# Nanobody swaps against a Paenibacillus thioredoxin family protein

Target, a thioredoxin family protein from Paenibacillus: MRLLKFYQENCAPCKSVDTFLKNNDVEFQDIHAFDQAHLSAAYAIGSVPTLILLNDDGNEVGRSIGFKPEEIKALVSQFLI

Starting nanobody, numbered sequentially along the chain: QVQLVESGGGLVQAGGSLRLSCAASGFTSNNYDMYWYRQAPGKEREWVAAIDKGDGDTEYADSVKGRFTISRDNAKNTVYLQMNSLKPEDTAVYYCYVYDRTDYWGQGTQVTVSA

This is the structural model for those sequences.
Amino acid sequence: MRLLKFYQENCAPCKSVDTFLKNNDVEFQDIHAFDQAHLSAAYAIGSVPTLILLNDDGNEVGRSIGFKPEEIKALVSQFLI
Amino acid sequence: QVQLVESGGGLVQAGGSLRLSCAASGFTSNNYDMYWYRQAPGKEREWVAAIDKGDGDTEYADSVKGRFTISRDNAKNTVYLQMNSLKPEDTAVYYCYVYDRTDYWGQGTQVTVSA
Repeated sequence: MRLLKFYQENCAPCKSVDTFLKNNDVEFQDIHAFDQAHLSAAYAIGSVPTLILLNDDGNEVGRSIGFKPEEIKALVSQFLI
Repeated sequence: QVQLVESGGGLVQAGGSLRLSCAASGFTSNNYDMYWYRQAPGKEREWVAAIDKGDGDTEYADSVKGRFTISRDNAKNTVYLQMNSLKPEDTAVYYCYVYDRTDYWGQGTQVTVSA
């Protein structure tokens, strides 16, 4: 499992997601949504923050859009033990 | 152009209630996630509540869960924060917020809860 976090500057909920994940010791890869626009297009990213959970085959198995702590907990439940 | 105007703040005794309003203009609030943040003196701005676009789910910071309710009136393009059982620790400037390619903040409304 690998978690991608799409973000940009001047985005208060992006900071909220970042802090939440770090406080819960959840590993993730930062992807800047405008600097890596090809990745944003590939995952159909319409806004930030967006979290994409990938399985070991690299396939998307879930996502969370915005800052939604309970939704994020459910998405990353295997990391919160 | 995006504008957010908060109102409804004031002075209230502990245990009291207030309802904050956020009048949105320049966009349709139902197409966006909408947020309340607050900033107490000497502290960083912190997240309080969120309502998902499309009359979706609501979420709350642990410190306000069960006491605060975020809601939306699409006919008025307005988001509300109902604050019940207020505590002195809730004293802060409350900000309405939306993200659309960048931060948009309201000017804030002061809430003061006296012991």

All structures and outcomes here are computed predictions, plausible but untested by experiment.

## Round 1: p.Tyr35Phe + p.Tyr97Asn

What happens when the nanobody's CDR1 Tyr35 loses its hydroxyl and CDR3 Tyr97 its ring?

Result: The pair is expected to reduce affinity sharply, and the starting design remains the template. Both tyrosines lie against target Pro13 and hydrogen-bond to its chain's backbone, Tyr35 at Phe67 and Tyr97 at Ala12. The variant has no reliable pose, and either swap could be responsible.

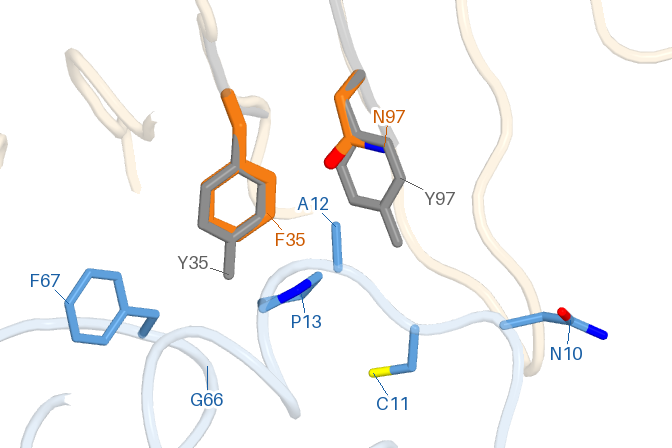
p.Tyr35Phe + p.Tyr97Asn overlaid on the template's pose, with old side chains gray, new ones orange, and target residues including Ala12, Pro13 and Phe67 blue. Each close-up shows one of several predicted models, with close polar atoms joined by dashes; the text goes by what most predictions agree on, which may be fewer bonds.

## Round 2: p.Asp55Glu + p.Tyr99Phe

How do a longer CDR2 acid and a hydroxyl-free CDR3 ring fare?

Result: The modelled interaction gets stronger, making this the new template. Phe99 gives up tyrosine's hydrogen bond to target Gln8 but still rests against Gln8, Cys11 and Val48, so the hydroxyl seems dispensable. Neither acid at 55 makes steady contact, and the contacts leave the gain unexplained.

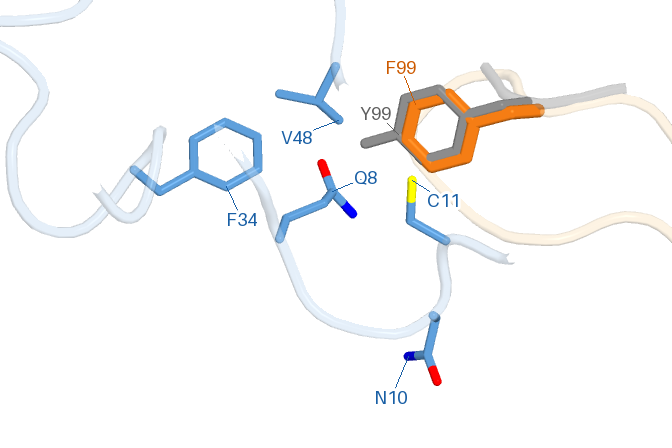
p.Tyr99Phe beside target Gln8, Cys11 and Val48.

## Round 3: p.Tyr35Gly + p.Asp103Leu

What if CDR1 loses a ring while CDR3 trades an acid for leucine?

Result: These swaps are expected to hurt badly, and no dependable pose emerges. Glycine cannot cover target Pro13, and leucine's side chain cannot replace Asp103's hydrogen bonds to the backbone of target Cys11 and Ala12. Either loss may matter.

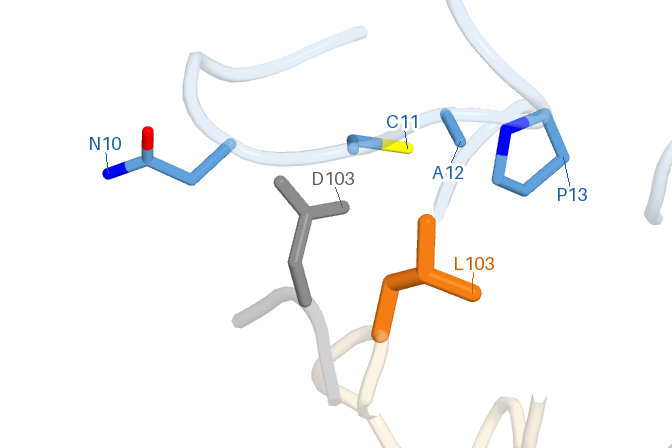
p.Asp103Leu overlaid on the template's pose near target Asn10, Cys11 and Ala12.

## Round 4: p.Phe99Val

How does a small, branched side chain do at CDR3 position 99?

Result: It is expected to reduce affinity, so Phe99 stays. Valine keeps target Cys11 and adds Pro13 but misses Gln8 and Val48. Although nanobody Arg101 gains target Phe34, Asp103 loses its hydrogen bonds to target residues 10–12, suggesting that the loop shifts.

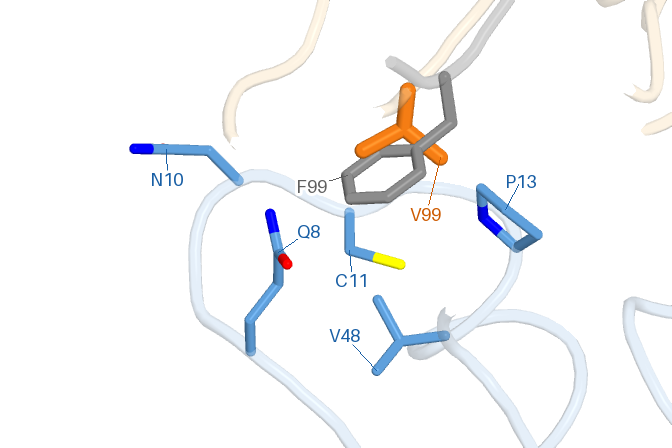
p.Phe99Val with target Gln8, Cys11, Pro13 and Val48.

## Round 5: p.Glu59His + p.Asp103Gly

What follows from replacing one acid in CDR2 and another in CDR3?

Result: The modelled interaction gets much weaker. His59 hydrogen-bonds to target Glu70, but glutamate's bond to that residue's backbone is gone. Gly103 keeps only the backbone-to-backbone bond with target Asn10, while nanobody Phe99 and Arg101 release target Gln8. Both loops change, so the cost cannot be divided.

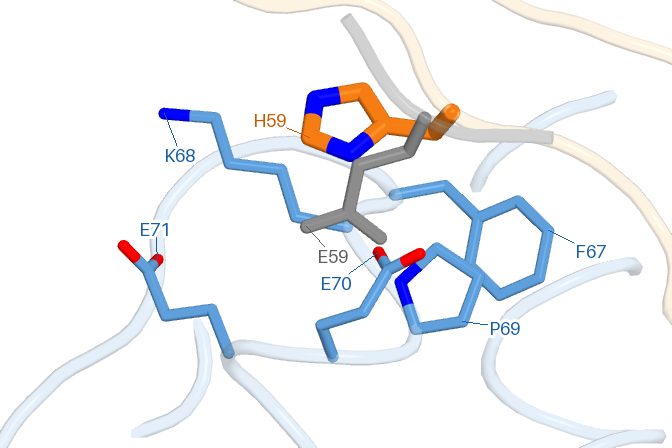
p.Glu59His near target Lys68, Pro69 and Glu70.

## Round 6: p.Glu59Tyr + p.Thr102Leu

What do an aromatic ring in CDR2 and a leucine in CDR3 bring?

Result: They are expected to hurt severely, leaving the binding position uncertain. Glu59 lies along target Lys68, Pro69 and Glu70, where its charge may suit the lysine. Thr102 only grazes target Gln8 and Asn10, but could influence loop shape.

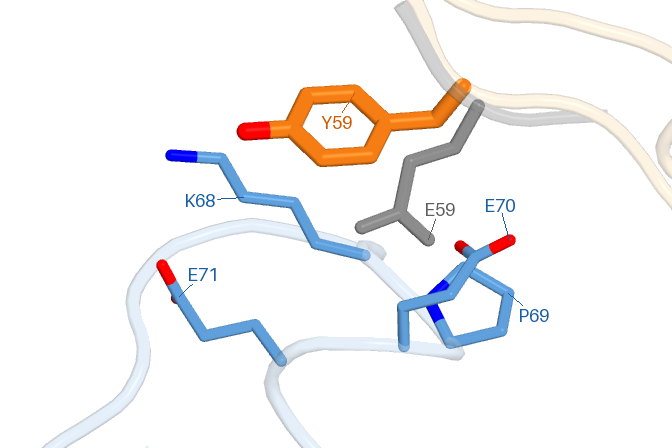
p.Glu59Tyr near target Lys68, Pro69 and Glu70.

## Round 7: p.Asp33Val + p.Glu59Ile

How do branched hydrophobic residues compare with acids in CDR1 and CDR2?

Result: A steep drop in affinity is expected, with no trustworthy pose. Asp33 only skims target Ile65, Gly66 and Lys68. Isoleucine cannot make Glu59's hydrogen bond to the target backbone, and both swaps remove negative charge near Lys68, which may contribute.

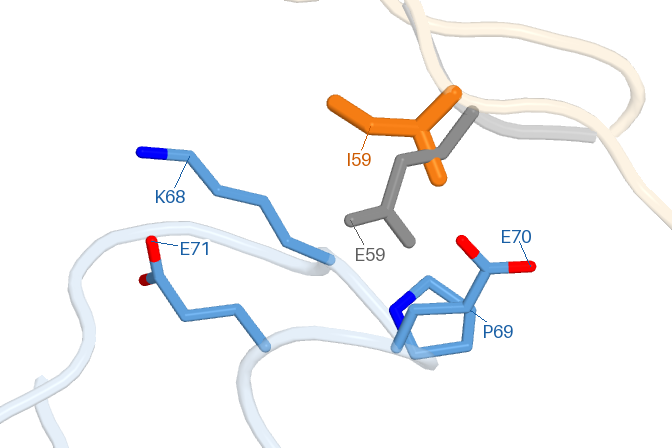
p.Glu59Ile beside target Lys68 and Glu70.

## Round 8: p.Asp33Glu + p.Ala50Ile

What happens when side chains grow in both CDR1 and CDR2?

Result: The pair is expected to enhance affinity and becomes the template. Ala50 hardly reaches target Phe67, whereas Ile50 presses against Lys68, perhaps filling spare room. Glu33 brushes target Ser47 and Ile65. Elsewhere, Glu59 adds a bond to target Glu71's backbone, Phe99 gains target Asn10, and Arg101 loses its bond to target Gln8. The swaps share the credit.

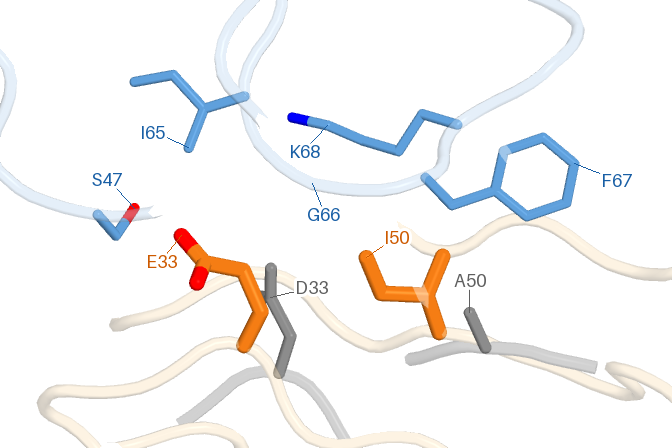
p.Asp33Glu + p.Ala50Ile with target Ser47, Ile65, Phe67 and Lys68.

## Round 9: p.Tyr97Ile + p.Asp103Arg

How does CDR3 respond to losing a ring and reversing a charge?

Result: The modelled interaction gets far weaker, without a convincing pose. Tyr97 and Asp103 both hydrogen-bond to target Ala12's backbone. Isoleucine has no hydroxyl, and arginine's side chain donates hydrogen bonds where aspartate's accepts them, so both are plausible mismatches.

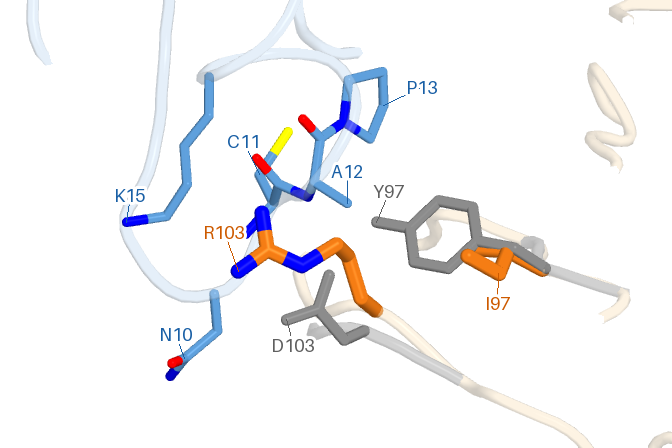
p.Tyr97Ile + p.Asp103Arg overlaid on the template's pose near target Asn10, Ala12 and Pro13.

## Round 10: p.Glu59Tyr

What does tyrosine at CDR2 position 59 do alone?

Result: It is expected to hurt, and Glu59 stays. The ring still covers target Lys68, Pro69 and Glu70, but the hydrogen bonds to the Glu70 and Glu71 backbone disappear. Nanobody Ile50 also shifts from target Lys68 to Phe67. Packing apparently cannot replace the carboxylate.

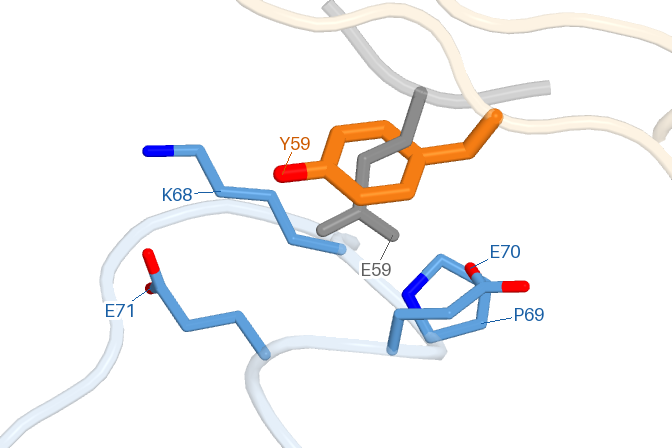
p.Glu59Tyr against target Lys68, Pro69, Glu70 and Glu71.

## Round 11: p.Tyr97Trp + p.Asp103Thr

What about a larger ring and a neutral polar residue in CDR3?

Result: Affinity is expected to fall greatly, and the pose is unresolved. Tryptophan may crowd target Ala12 and Pro13, where tyrosine fits. Threonine probably cannot reproduce aspartate's bonds to the backbone of target Cys11 and Ala12.

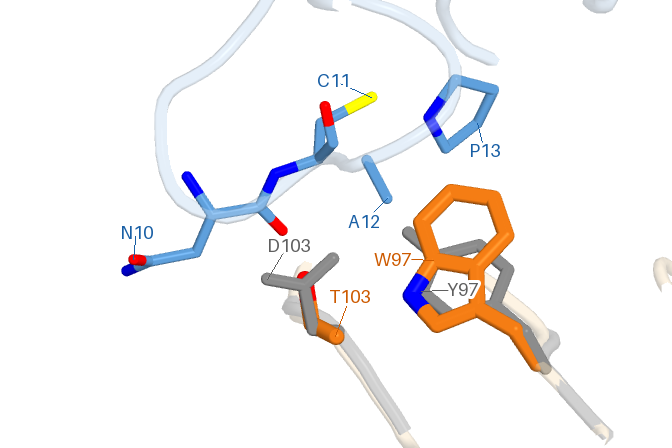
p.Tyr97Trp + p.Asp103Thr overlaid on the template's pose near target Cys11, Ala12 and Pro13.

## Round 12: p.Arg101Gly

What happens when CDR3 position 101 loses its side chain?

Result: The modelled interaction gets much weaker. Both residues merely graze target Gln8, but other contacts vanish: Tyr35's bond to target Phe67, Tyr37's packing against target Ala12, and Asp103's backbone bond to target Asn10. Flexible glycine may unsettle the loop and the wider fit.

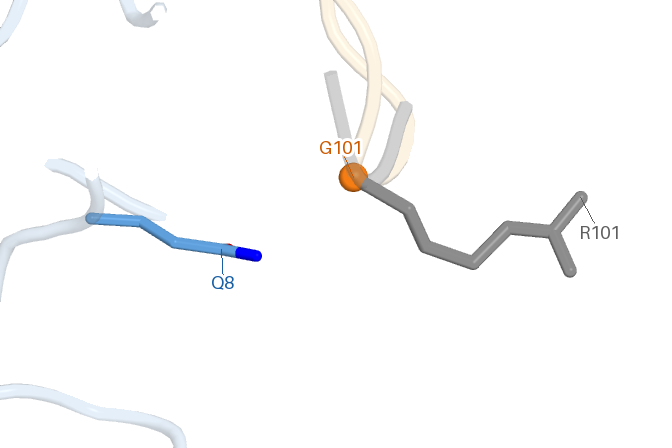
p.Arg101Gly beside target Gln8.

## Round 13: p.Arg101Tyr + p.Asp103Trp

How does CDR3 fare with aromatic rings replacing these charges?

Result: The pair is expected to hurt considerably. Tyr101 only brushes target Gln8 and Phe34. Trp103 leans on target Asn10 without any of aspartate's hydrogen bonds, and nanobody Phe99 loses target Asn10 and Cys11. The added bulk seems a poor trade for polar contacts.

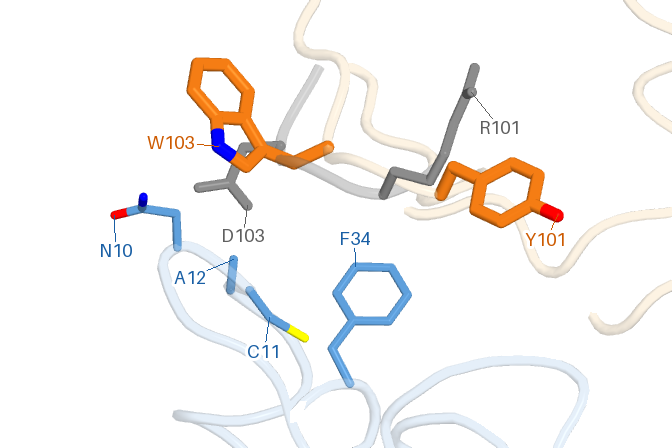
p.Arg101Tyr + p.Asp103Trp near target Asn10, Cys11 and Phe34.

## Round 14: p.Thr102Ile

What changes when CDR3 Thr102 becomes hydrophobic?

Result: This is expected to reduce affinity, so threonine stays. Its faint contact with target Asn10 disappears, and isoleucine finds no steady partner. So small a contact change does not explain the outcome.

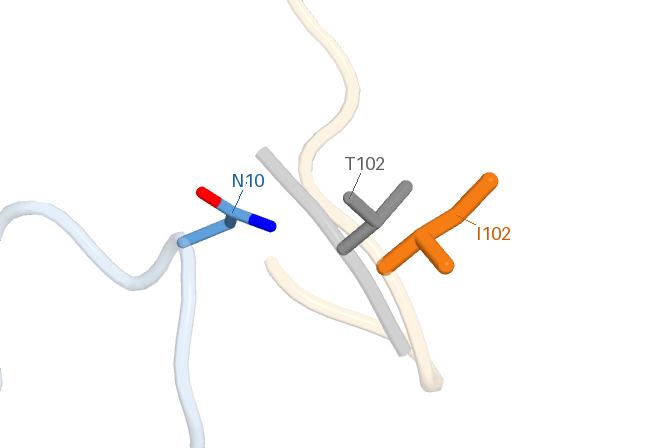
p.Thr102Ile near target Asn10.

## Round 15: p.Phe99Val

How does CDR3 Val99 fare alongside Glu33 and Ile50?

Result: Here it is expected to help, giving a new template. Valine keeps only target Cys11, dropping Gln8, Asn10 and Val48, and Asp103 loses bonds to target Asn10 and Ala12. However, Ile50 adds target Gly66 and Phe67, and Arg101 regains its backbone bond to target Gln8. Unlike in round 4, the smaller residue may let Ile50 settle closer.

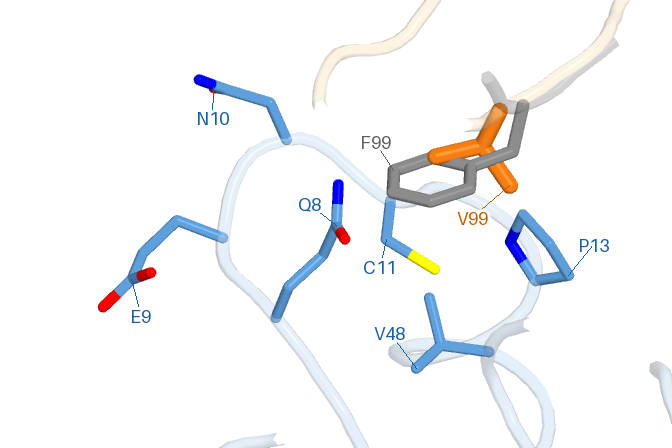
p.Phe99Val with target Gln8, Asn10, Cys11 and Val48.

## Round 16: p.Arg101Leu

How does leucine compare with arginine at CDR3 position 101?

Result: It is expected to reduce affinity drastically, with no reliable pose, so the template stands. Arg101 rests against target Phe34 and hydrogen-bonds to Gln8 through its own backbone. Leucine retains that backbone, so arginine's reach or charge probably matters.

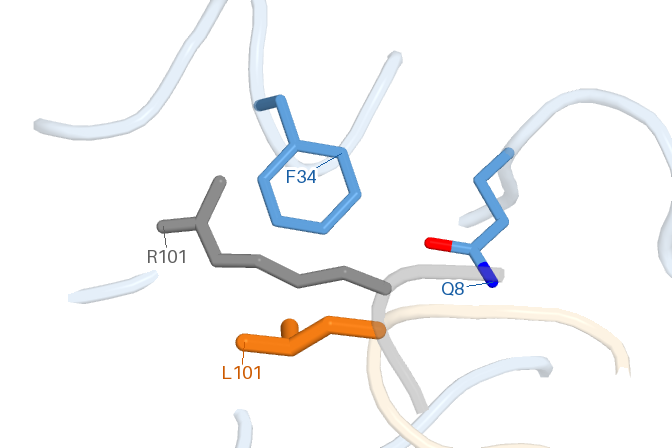
p.Arg101Leu near target Gln8 and Phe34.

## What this target wants from a binder

The best design comes from round 15: QVQLVESGGGLVQAGGSLRLSCAASGFTSNNYEMYWYRQAPGKEREWVAIIDKGEGDTEYADSVKGRFTISRDNAKNTVYLQMNSLKPEDTAVYYCYVVDRTDYWGQGTQVTVSA

It carries p.Asp33Glu + p.Ala50Ile + p.Asp55Glu + p.Tyr99Val. Its interface is confidently modelled, and its predicted binding is much stronger than the starting nanobody's.

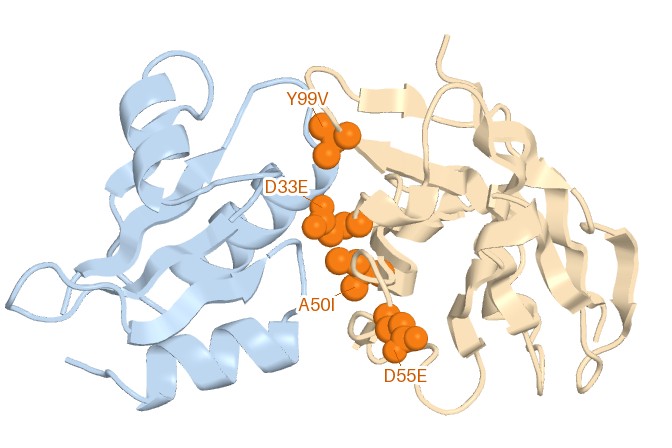
The final complex, with the target pale blue, the nanobody pale orange, and side chains differing from the start as orange spheres.

Around target Asn10 to Pro13, the predictions favor nanobody Tyr35 and Tyr97, which combine packing with hydrogen bonds to the target backbone, plus Asp103. These three were changed only in pairs, so their individual importance is inferred. Framework Tyr37 and Trp105 also flank target Ala12. Position 99 suits a hydrophobic side chain whose best size depends on the rest of the binder.

Along target Ile65 to Glu71, the predictions favor hydrophobic Ile50 together with Glu33, which finally hydrogen-bonds to target Ser47, and the backbone-binding carboxylate of Glu59. The unchanged Trp47 covers target Phe67 and Pro69, while Asp52 and Lys65 form salt bridges with target Lys68 and Glu70, respectively.

The predictions argue against replacing Glu59, Arg101 or Thr102 with the uncharged or hydrophobic residues tried, even where the original makes little direct contact.